Researcher: The target is an SH3 domain-containing protein from Pleosporales: MSNTPRRPRLQPRPIRVKAIHAFSAQRSSELSLSPGDEIVVCEINEIGWTFGRCLANGRSGWFPITYTEDVGVEMTLERL

The starting nanobody, numbered sequentially: QVQLVESGGGSAQPGGSLRLSCAVSGSISLILRMGWFRQAPGKQRELVARIRRLDGSTNYADSVKGRFTISRDNGWNTVYLQSNSLKPEDSAVYYCNVRAVLSSGRTIDYYWGQGTQVTVSS

In silico complex, binder last:
Amino acid sequence: MSNTPRRPRLQPRPIRVKAIHAFSAQRSSELSLSPGDEIVVCEINEIGWTFGRCLANGRSGWFPITYTEDVGVEMTLERL
Amino acid sequence: QVQLVESGGGSAQPGGSLRLSCAVSGSISLILRMGWFRQAPGKQRELVARIRRLDGSTNYADSVKGRFTISRDNGWNTVYLQSNSLKPEDSAVYYCNVRAVLSSGRTIDYYWGQGTQVTVSS
Repeated sequence: MSNTPRRPRLQPRPIRVKAIHAFSAQRSSELSLSPGDEIVVCEINEIGWTFGRCLANGRSGWFPITYTEDVGVEMTLERL
Repeated sequence: QVQLVESGGGSAQPGGSLRLSCAVSGSISLILRMGWFRQAPGKQRELVARIRRLDGSTNYADSVKGRFTISRDNGWNTVYLQSNSLKPEDSAVYYCNVRAVLSSGRTIDYYWGQGTQVTVSS
């Protein structure tokens, strides 16, 4: 059965994620995370390094997406 | 495109076992989380078990703790649910669910399988 859903072609709204684990920046280009921080995602590479802006302090940088959860509609549907 | 294909469902006797599998394929660059949900007629879909990429941590519904075990292959291409000591109340359609970064980049999304029926006779 080939009933695979199609991805939307455009995603104009920013992706927001929330840190679920602390991450300490190792370089000035990286963004340190504290659990609960909400980040607006600007760019994600193929291996999960993500550039974004932390809403609480306005700082930007690269962080690993695996340290976060989605706070959008998908999180609501999952009922975590 | 992303496909999730569940298998391993079917009928079991009370006290029996089934092993569910979900093969994940398509343009995925990074799996963030895999899990199993179930829905019985007239009930809301509920989480059964989940495993996270970050540290391999798991969560289970109270109703299945000690009886069900979630696992995955080393490559995170397949997630499993070993379902032991089955009870009639475990009868439901079981859905696998994956949260992932797509190979096109800039997109994180959830994907659901079509579901596989588990029926435990009374």

Modeller: All structures and changes in binding here are computed rather than measured.

Researcher: The first round is Arg33Gln+Ser104Leu. Does it bind better or worse than the starting design?

Modeller: Worse; predicted binding drops. The edits remove a positive charge from CDR1 and add a hydrophobic side chain to CDR3. Neither design settles into a reliable pose, so contacts cannot explain the loss. The starting design remains the parent.

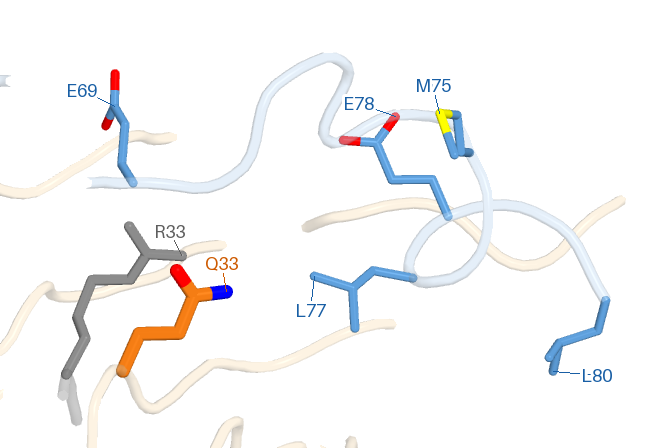
Arg33Gln with target Glu69, Met75 and Leu77, showing the old side chain in gray, the new in orange and the target in blue. The close-ups each come from a single predicted structure, whose polar contacts are dashed; the text follows the consensus of the predictions, so the two can differ.

Researcher: Does Arg52Trp, in CDR2, improve affinity?

Modeller: Yes, predicted affinity improves, and this becomes the parent. A defined pose appears, with Trp52 hydrogen-bonding to the target's Glu69 and resting against its Met75. The indole offers both an NH donor and a broad nonpolar face, which probably suits this mixed patch.

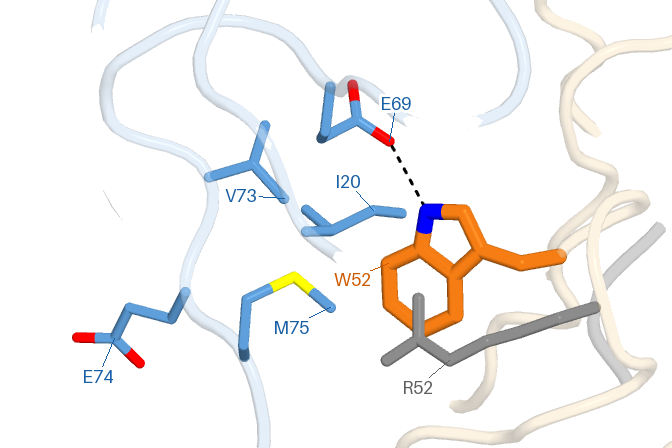
Arg52Trp with target Ile20, Glu69 and Met75.

Researcher: Rate Val101Asp+Ser103Arg: helps, hurts or neutral?

Modeller: It hurts badly in the prediction, and the pose becomes uncertain. In the parent's CDR3, Val101 lies against the target's Ile44, while Ser103 grazes its Glu46. Putting a carboxylate against isoleucine is a plausible cost, though either edit could contribute.

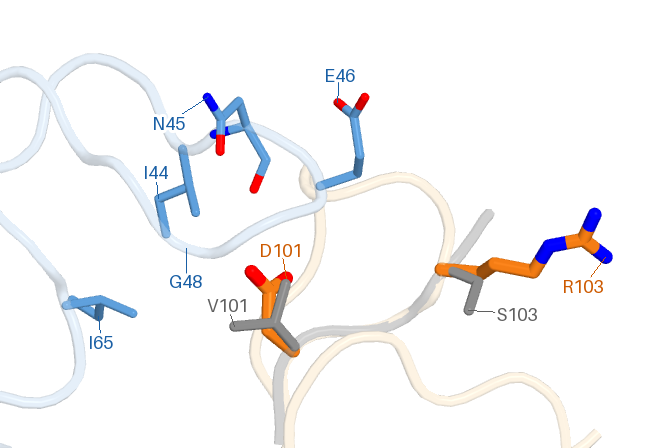
Val101Asp+Ser103Arg laid onto the parent's pose, with target Ile44, Glu46 and Ile65.

Researcher: Would Ser57Pro+Ile108Arg be a better or worse order than the parent?

Modeller: Far worse for predicted binding, with no dependable pose. Ser57 in CDR2 hydrogen-bonds to the target's Arg79, and Ile108 in CDR3 covers its Ile44 and Ile65. Proline removes the hydroxyl and arginine brings charge to a hydrophobic patch, so both are suspects.

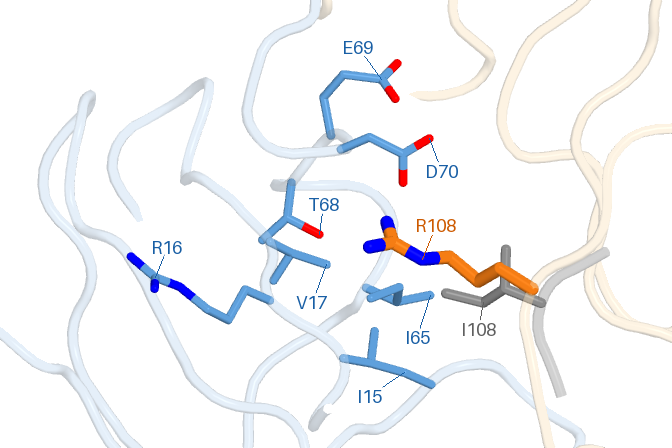
Ile108Arg laid onto the parent's pose, with target Val17, Ile65 and Asp70.

Researcher: Is affinity any higher with Leu54Pro+Arg99Ser?

Modeller: No, predicted affinity falls sharply and the pose is unresolved. Leu54 in CDR2 nestles against the target's His21, Thr66 and Tyr67, while Arg99 in CDR3 forms salt bridges with its Glu69 and Asp70. Proline probably fills that space poorly, and serine cannot supply the charge.

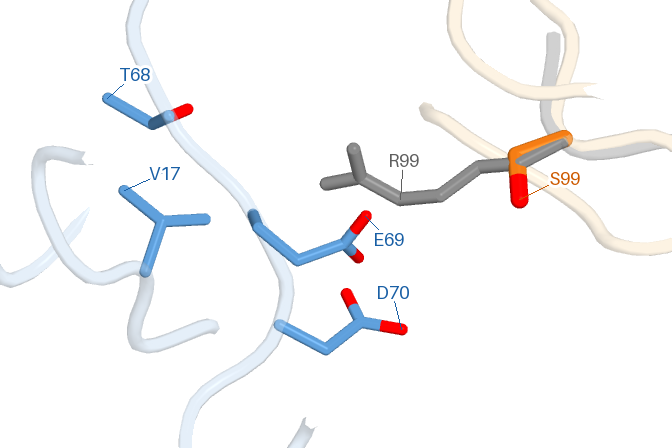
Arg99Ser laid onto the parent's pose, with target Glu69 and Asp70.

Researcher: How do you rate Gly56Asp+Ser57Arg?

Modeller: It helps predicted binding, and both edits join the parent. Position 57 trades its hydrogen bond with the target's Arg79 for one with the backbone of target Ile20, and also leans on that residue. Arginine's reach may explain the gain. Position 56 has no lasting contact before or after, but could affect the loop's shape, so the credit cannot be divided.

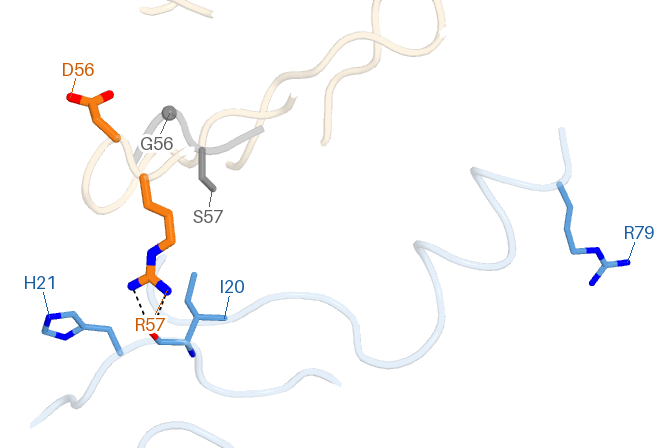
Gly56Asp+Ser57Arg with target Ile20, His21 and Arg79.

Researcher: Does Trp52Phe+Asp55Trp bind better or worse?

Modeller: Much worse, by prediction, and no clear pose survives. In this parent, Trp52 touches the target's Ile20 and hydrogen-bonds to its Glu69, a bond phenylalanine cannot make. Asp55 only brushes target His21, but a bulky tryptophan there might also disturb CDR2.

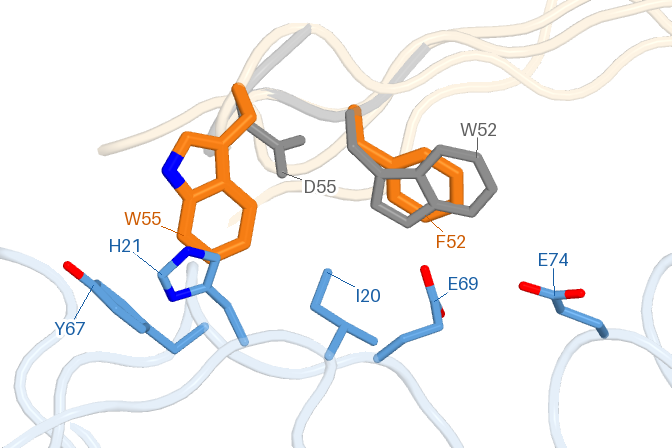
Trp52Phe+Asp55Trp laid onto the parent's pose, with target Ile20, His21 and Glu69.

Researcher: Does Gly105Thr+Tyr111Gly raise affinity?

Modeller: Yes, computed affinity rises, and both edits carry forward. Neither CDR3 position holds a steady contact with the target, before or after. The pose shifts, perhaps through a change in loop shape, but the contacts do not explain the gain.

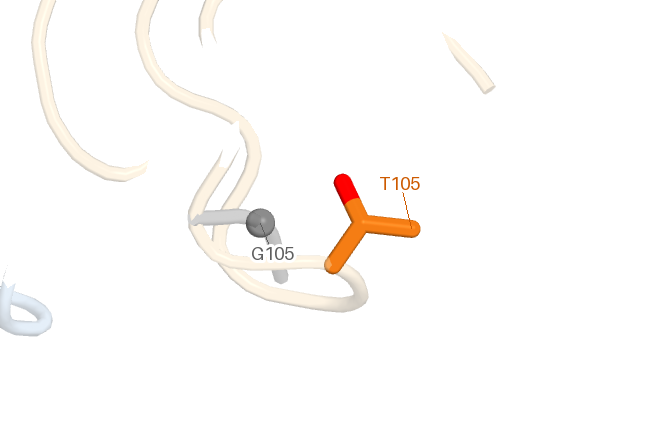
Gly105Thr, with no target residue close enough to be drawn.

Researcher: Does Arg33Glu+Trp52Tyr help or hurt?

Modeller: It hurts predicted binding severely, leaving no trustworthy pose. The parent holds the target's Glu69 through a salt bridge from Arg33 and a hydrogen bond from Trp52, which also meets target Met75. Tyrosine can still donate a hydrogen bond, but glutamate at 33 would likely repel Glu69.

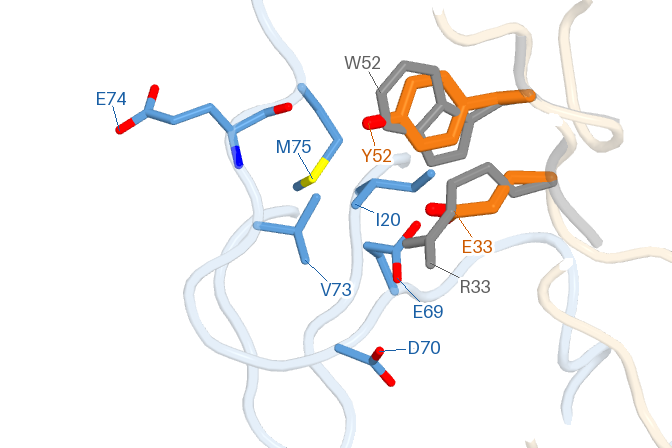
Arg33Glu+Trp52Tyr laid onto the parent's pose, with target Glu69, Asp70 and Met75.

Researcher: I'm considering Asp55Glu+Val101Pro. Better or worse than the parent?

Modeller: Far worse; predicted binding drops and the placement is unclear. Lengthening Asp55, which just skims the target's His21, looks mild. Proline replaces the valine against target Ile44 and constrains the CDR3 backbone, making it the likelier cause, though it is not tested alone.

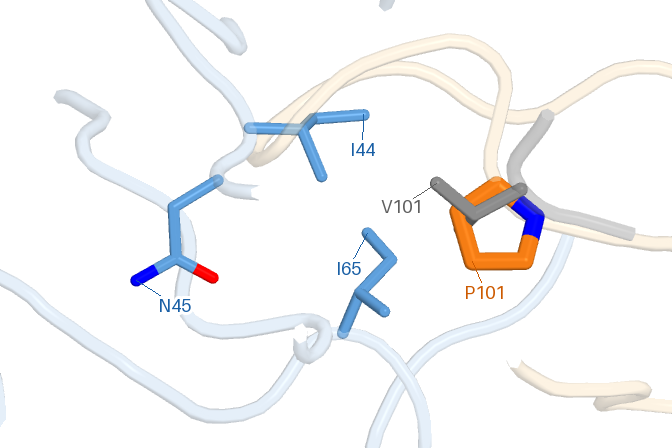
Val101Pro laid onto the parent's pose, with target Ile44, Asn45 and Ile65.

Researcher: Can you tell me whether Trp52Ser+Leu54Val improves affinity?

Modeller: No, modelled affinity drops steeply, with no settled pose. Both CDR2 side chains shrink. Serine is probably too short to span the target's Glu69 and Met75, and valine may not fill Leu54's place among target Ile20, His21, Thr66 and Tyr67.

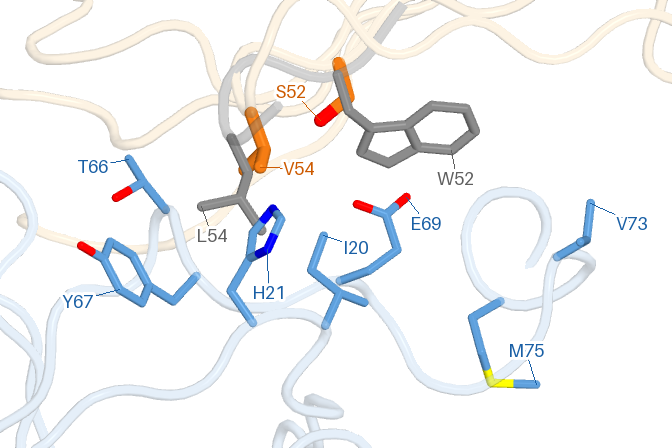
Trp52Ser+Leu54Val with target Ile20, His21, Tyr67, Glu69 and Met75.

Researcher: Rate Leu54Thr+Ile108Phe.

Modeller: It hurts greatly in the prediction, again without a reliable pose. Threonine is shorter and more polar than the leucine beside the target's Ile20 and Tyr67. Phenylalanine keeps position 108 hydrophobic, but its flat ring may fit target Ile44 and Ile65 poorly.

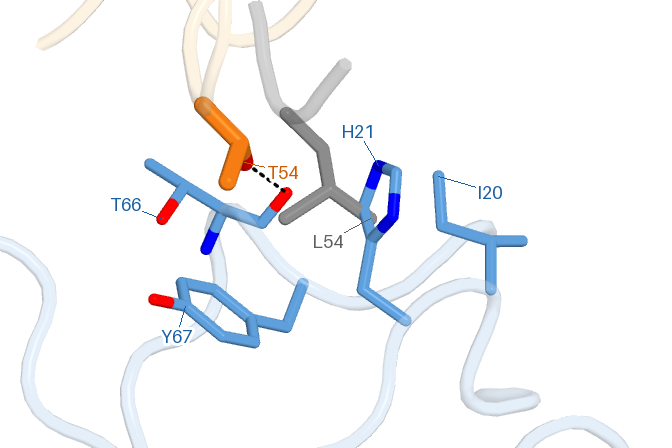
Leu54Thr with target Ile20, His21, Thr66 and Tyr67.

Researcher: Is Thr107Ser+Ile108Tyr a better or worse binder?

Modeller: Much worse, as predicted. Position 107 grazes the target's Ile44 either way. Tyr108 keeps Ile44 but exchanges target Ile65 for Ile15, and the pose shifts. The binder's Leu54 loses target Ile20 and Thr66, although Trp52 picks up Ile20 and Arg99 bonds to the backbone of target Thr68. The larger ring may be displacing the binder.

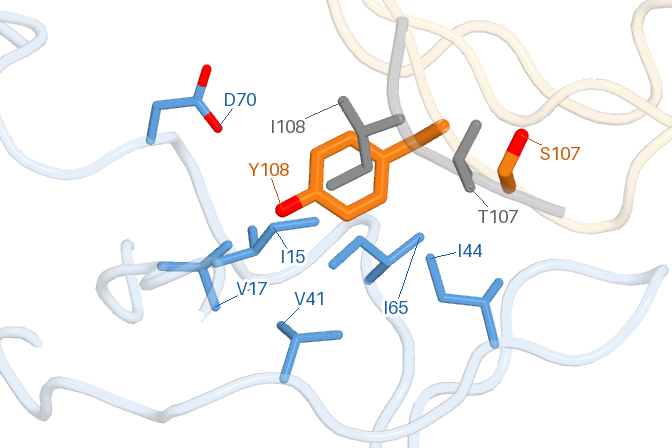
Thr107Ser+Ile108Tyr with target Ile15, Ile44 and Ile65.

Researcher: Does affinity improve with Arg53Phe+Ile108Val?

Modeller: No, predicted affinity falls a long way. Phe53 in CDR2 loses arginine's faint contact with the target's Thr66, and Val108 keeps target Ile65 but loses Ile44. New contacts, from Arg99 to the target's Thr68 backbone and from Val101 to its Gly48, do not compensate. Valine may be too short, though the change at 53 could matter too.

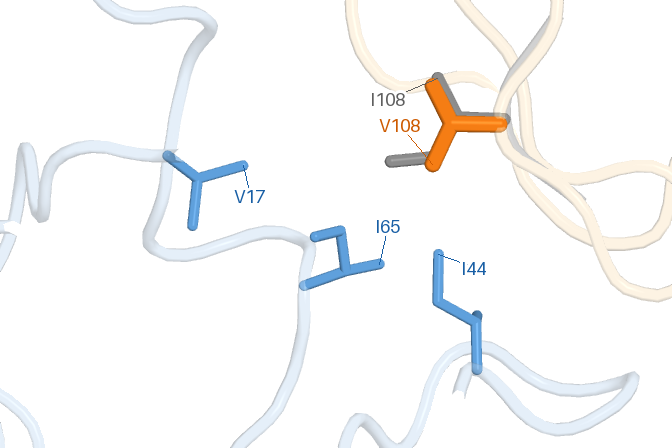
Ile108Val with target Val17, Ile44 and Ile65.

Researcher: Leu30Phe, in CDR1: helps, hurts or neutral?

Modeller: It hurts predicted binding. Leu30 rests on the target's Thr66, while Phe30 also reaches its Ile47, Gly48 and Ile65, and the pose shifts. Touching more of the target brings no benefit here, perhaps because making room for the ring compromises the fit elsewhere.

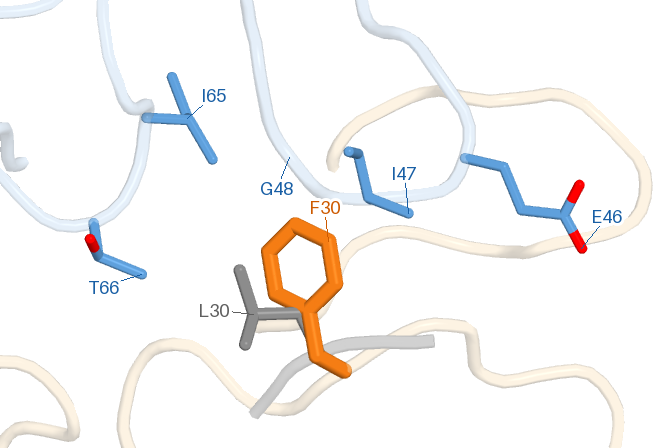
Leu30Phe with target Ile47, Gly48, Ile65 and Thr66.

Researcher: Does Leu30Phe+Arg99Trp bind better or worse than the parent?

Modeller: Far worse in the prediction. Phe30 meets the target's Gly48, Ile65 and Thr66, and the pose moves. Trp99 touches target Asp70 but forfeits the salt bridges to it and Glu69. The binder's Arg33 gains a salt bridge to Asp70 while losing its packing against Glu69, and Arg57 loses its bond to the target's Ile20 backbone. Leu30Phe alone costs less, which suggests that losing Arg99 adds to the damage.

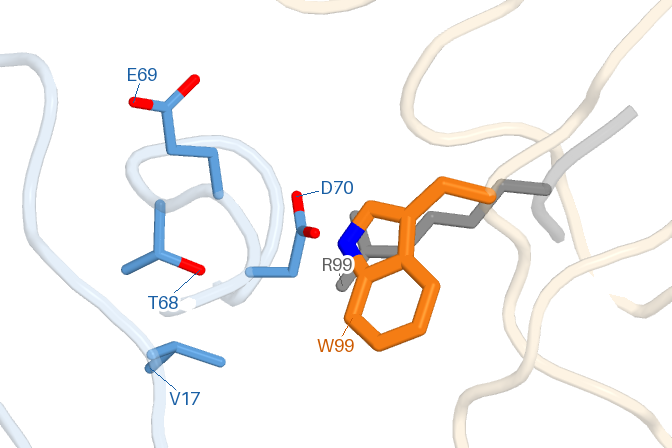
Arg99Trp with target Thr68, Glu69 and Asp70.

Researcher: Does Trp52Tyr+Thr58Ala improve affinity?

Modeller: No, predicted affinity drops. Tyr52 keeps the hydrogen bond to the target's Glu69 and lies against it and Ile20, but leaves Met75. Ala58 loses threonine's light touch on target Leu77. The binder's Leu54 also loses Ile20, while Arg99 gains a bond to the target's Thr68 backbone. Tyrosine seems a partial substitute for tryptophan, and the milder loss here suggests that Arg33Glu did much of the harm in the earlier pairing.

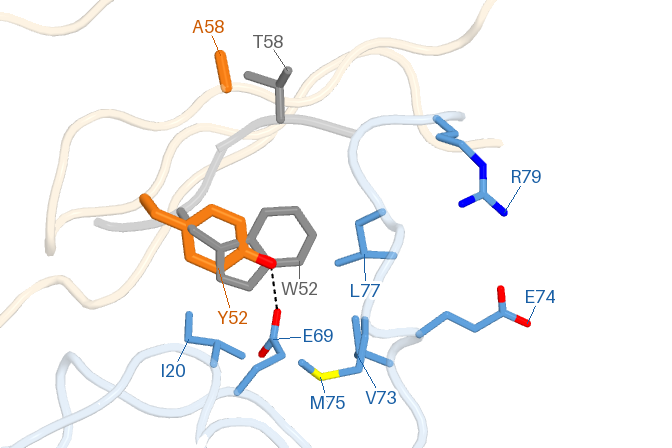
Trp52Tyr+Thr58Ala with target Ile20, Glu69, Met75 and Leu77.

Researcher: Which design is best overall?

Modeller: The one carrying Arg52Trp+Gly56Asp+Ser57Arg+Gly105Thr+Tyr111Gly. It is predicted to bind far better than the start, with moderate confidence in its interface.

Its sequence is: QVQLVESGGGSAQPGGSLRLSCAVSGSISLILRMGWFRQAPGKQRELVARIWRLDDRTNYADSVKGRFTISRDNGWNTVYLQSNSLKPEDSAVYYCNVRAVLSSTRTIDYGWGQGTQVTVSS

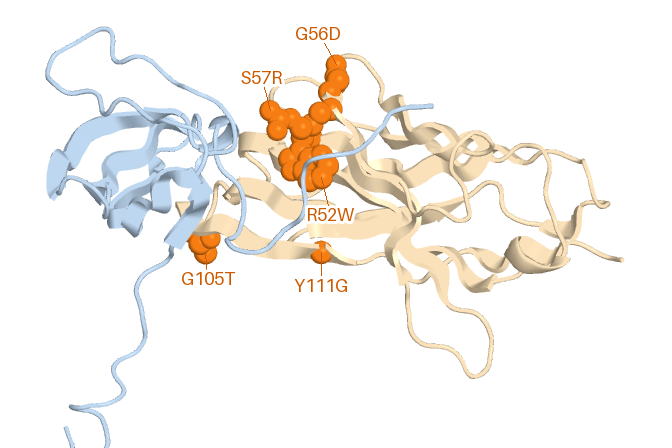
The whole final complex, with the target in pale blue, the binder in pale orange and side chains that differ from the start as orange spheres.

Researcher: What does this target want from a binder?

Modeller: The predictions favor positive charge and hydrogen-bond donors at its acidic loops. The binder's Arg33 pairs with target Glu69, Arg99 with Glu69 and Asp70, and Arg106 with Glu46, while Tyr110 bonds to Asp70. Trp52 has the clearest support, offering a donor to Glu69 and a broad face to Met75.

Elsewhere they favor medium-sized aliphatic side chains: Leu54 against target Ile20, His21, Thr66 and Tyr67, Leu30 and Leu32 around the short helix holding Ile65 and Thr66, Val101 against Ile44, and Ile108 across Ile44 and Ile65. The binder's Arg57, Ser29 and Asn59 add hydrogen bonds to the target backbone at Ile20, Glu46 and Glu74, respectively.

On the binder, they argue against removing the charge at 33 or 99, shrinking 52 or 54, putting charge or proline at 101, placing an aromatic ring at 30, and replacing isoleucine at 108. Most of those warnings come from paired edits, so the share of each position remains uncertain.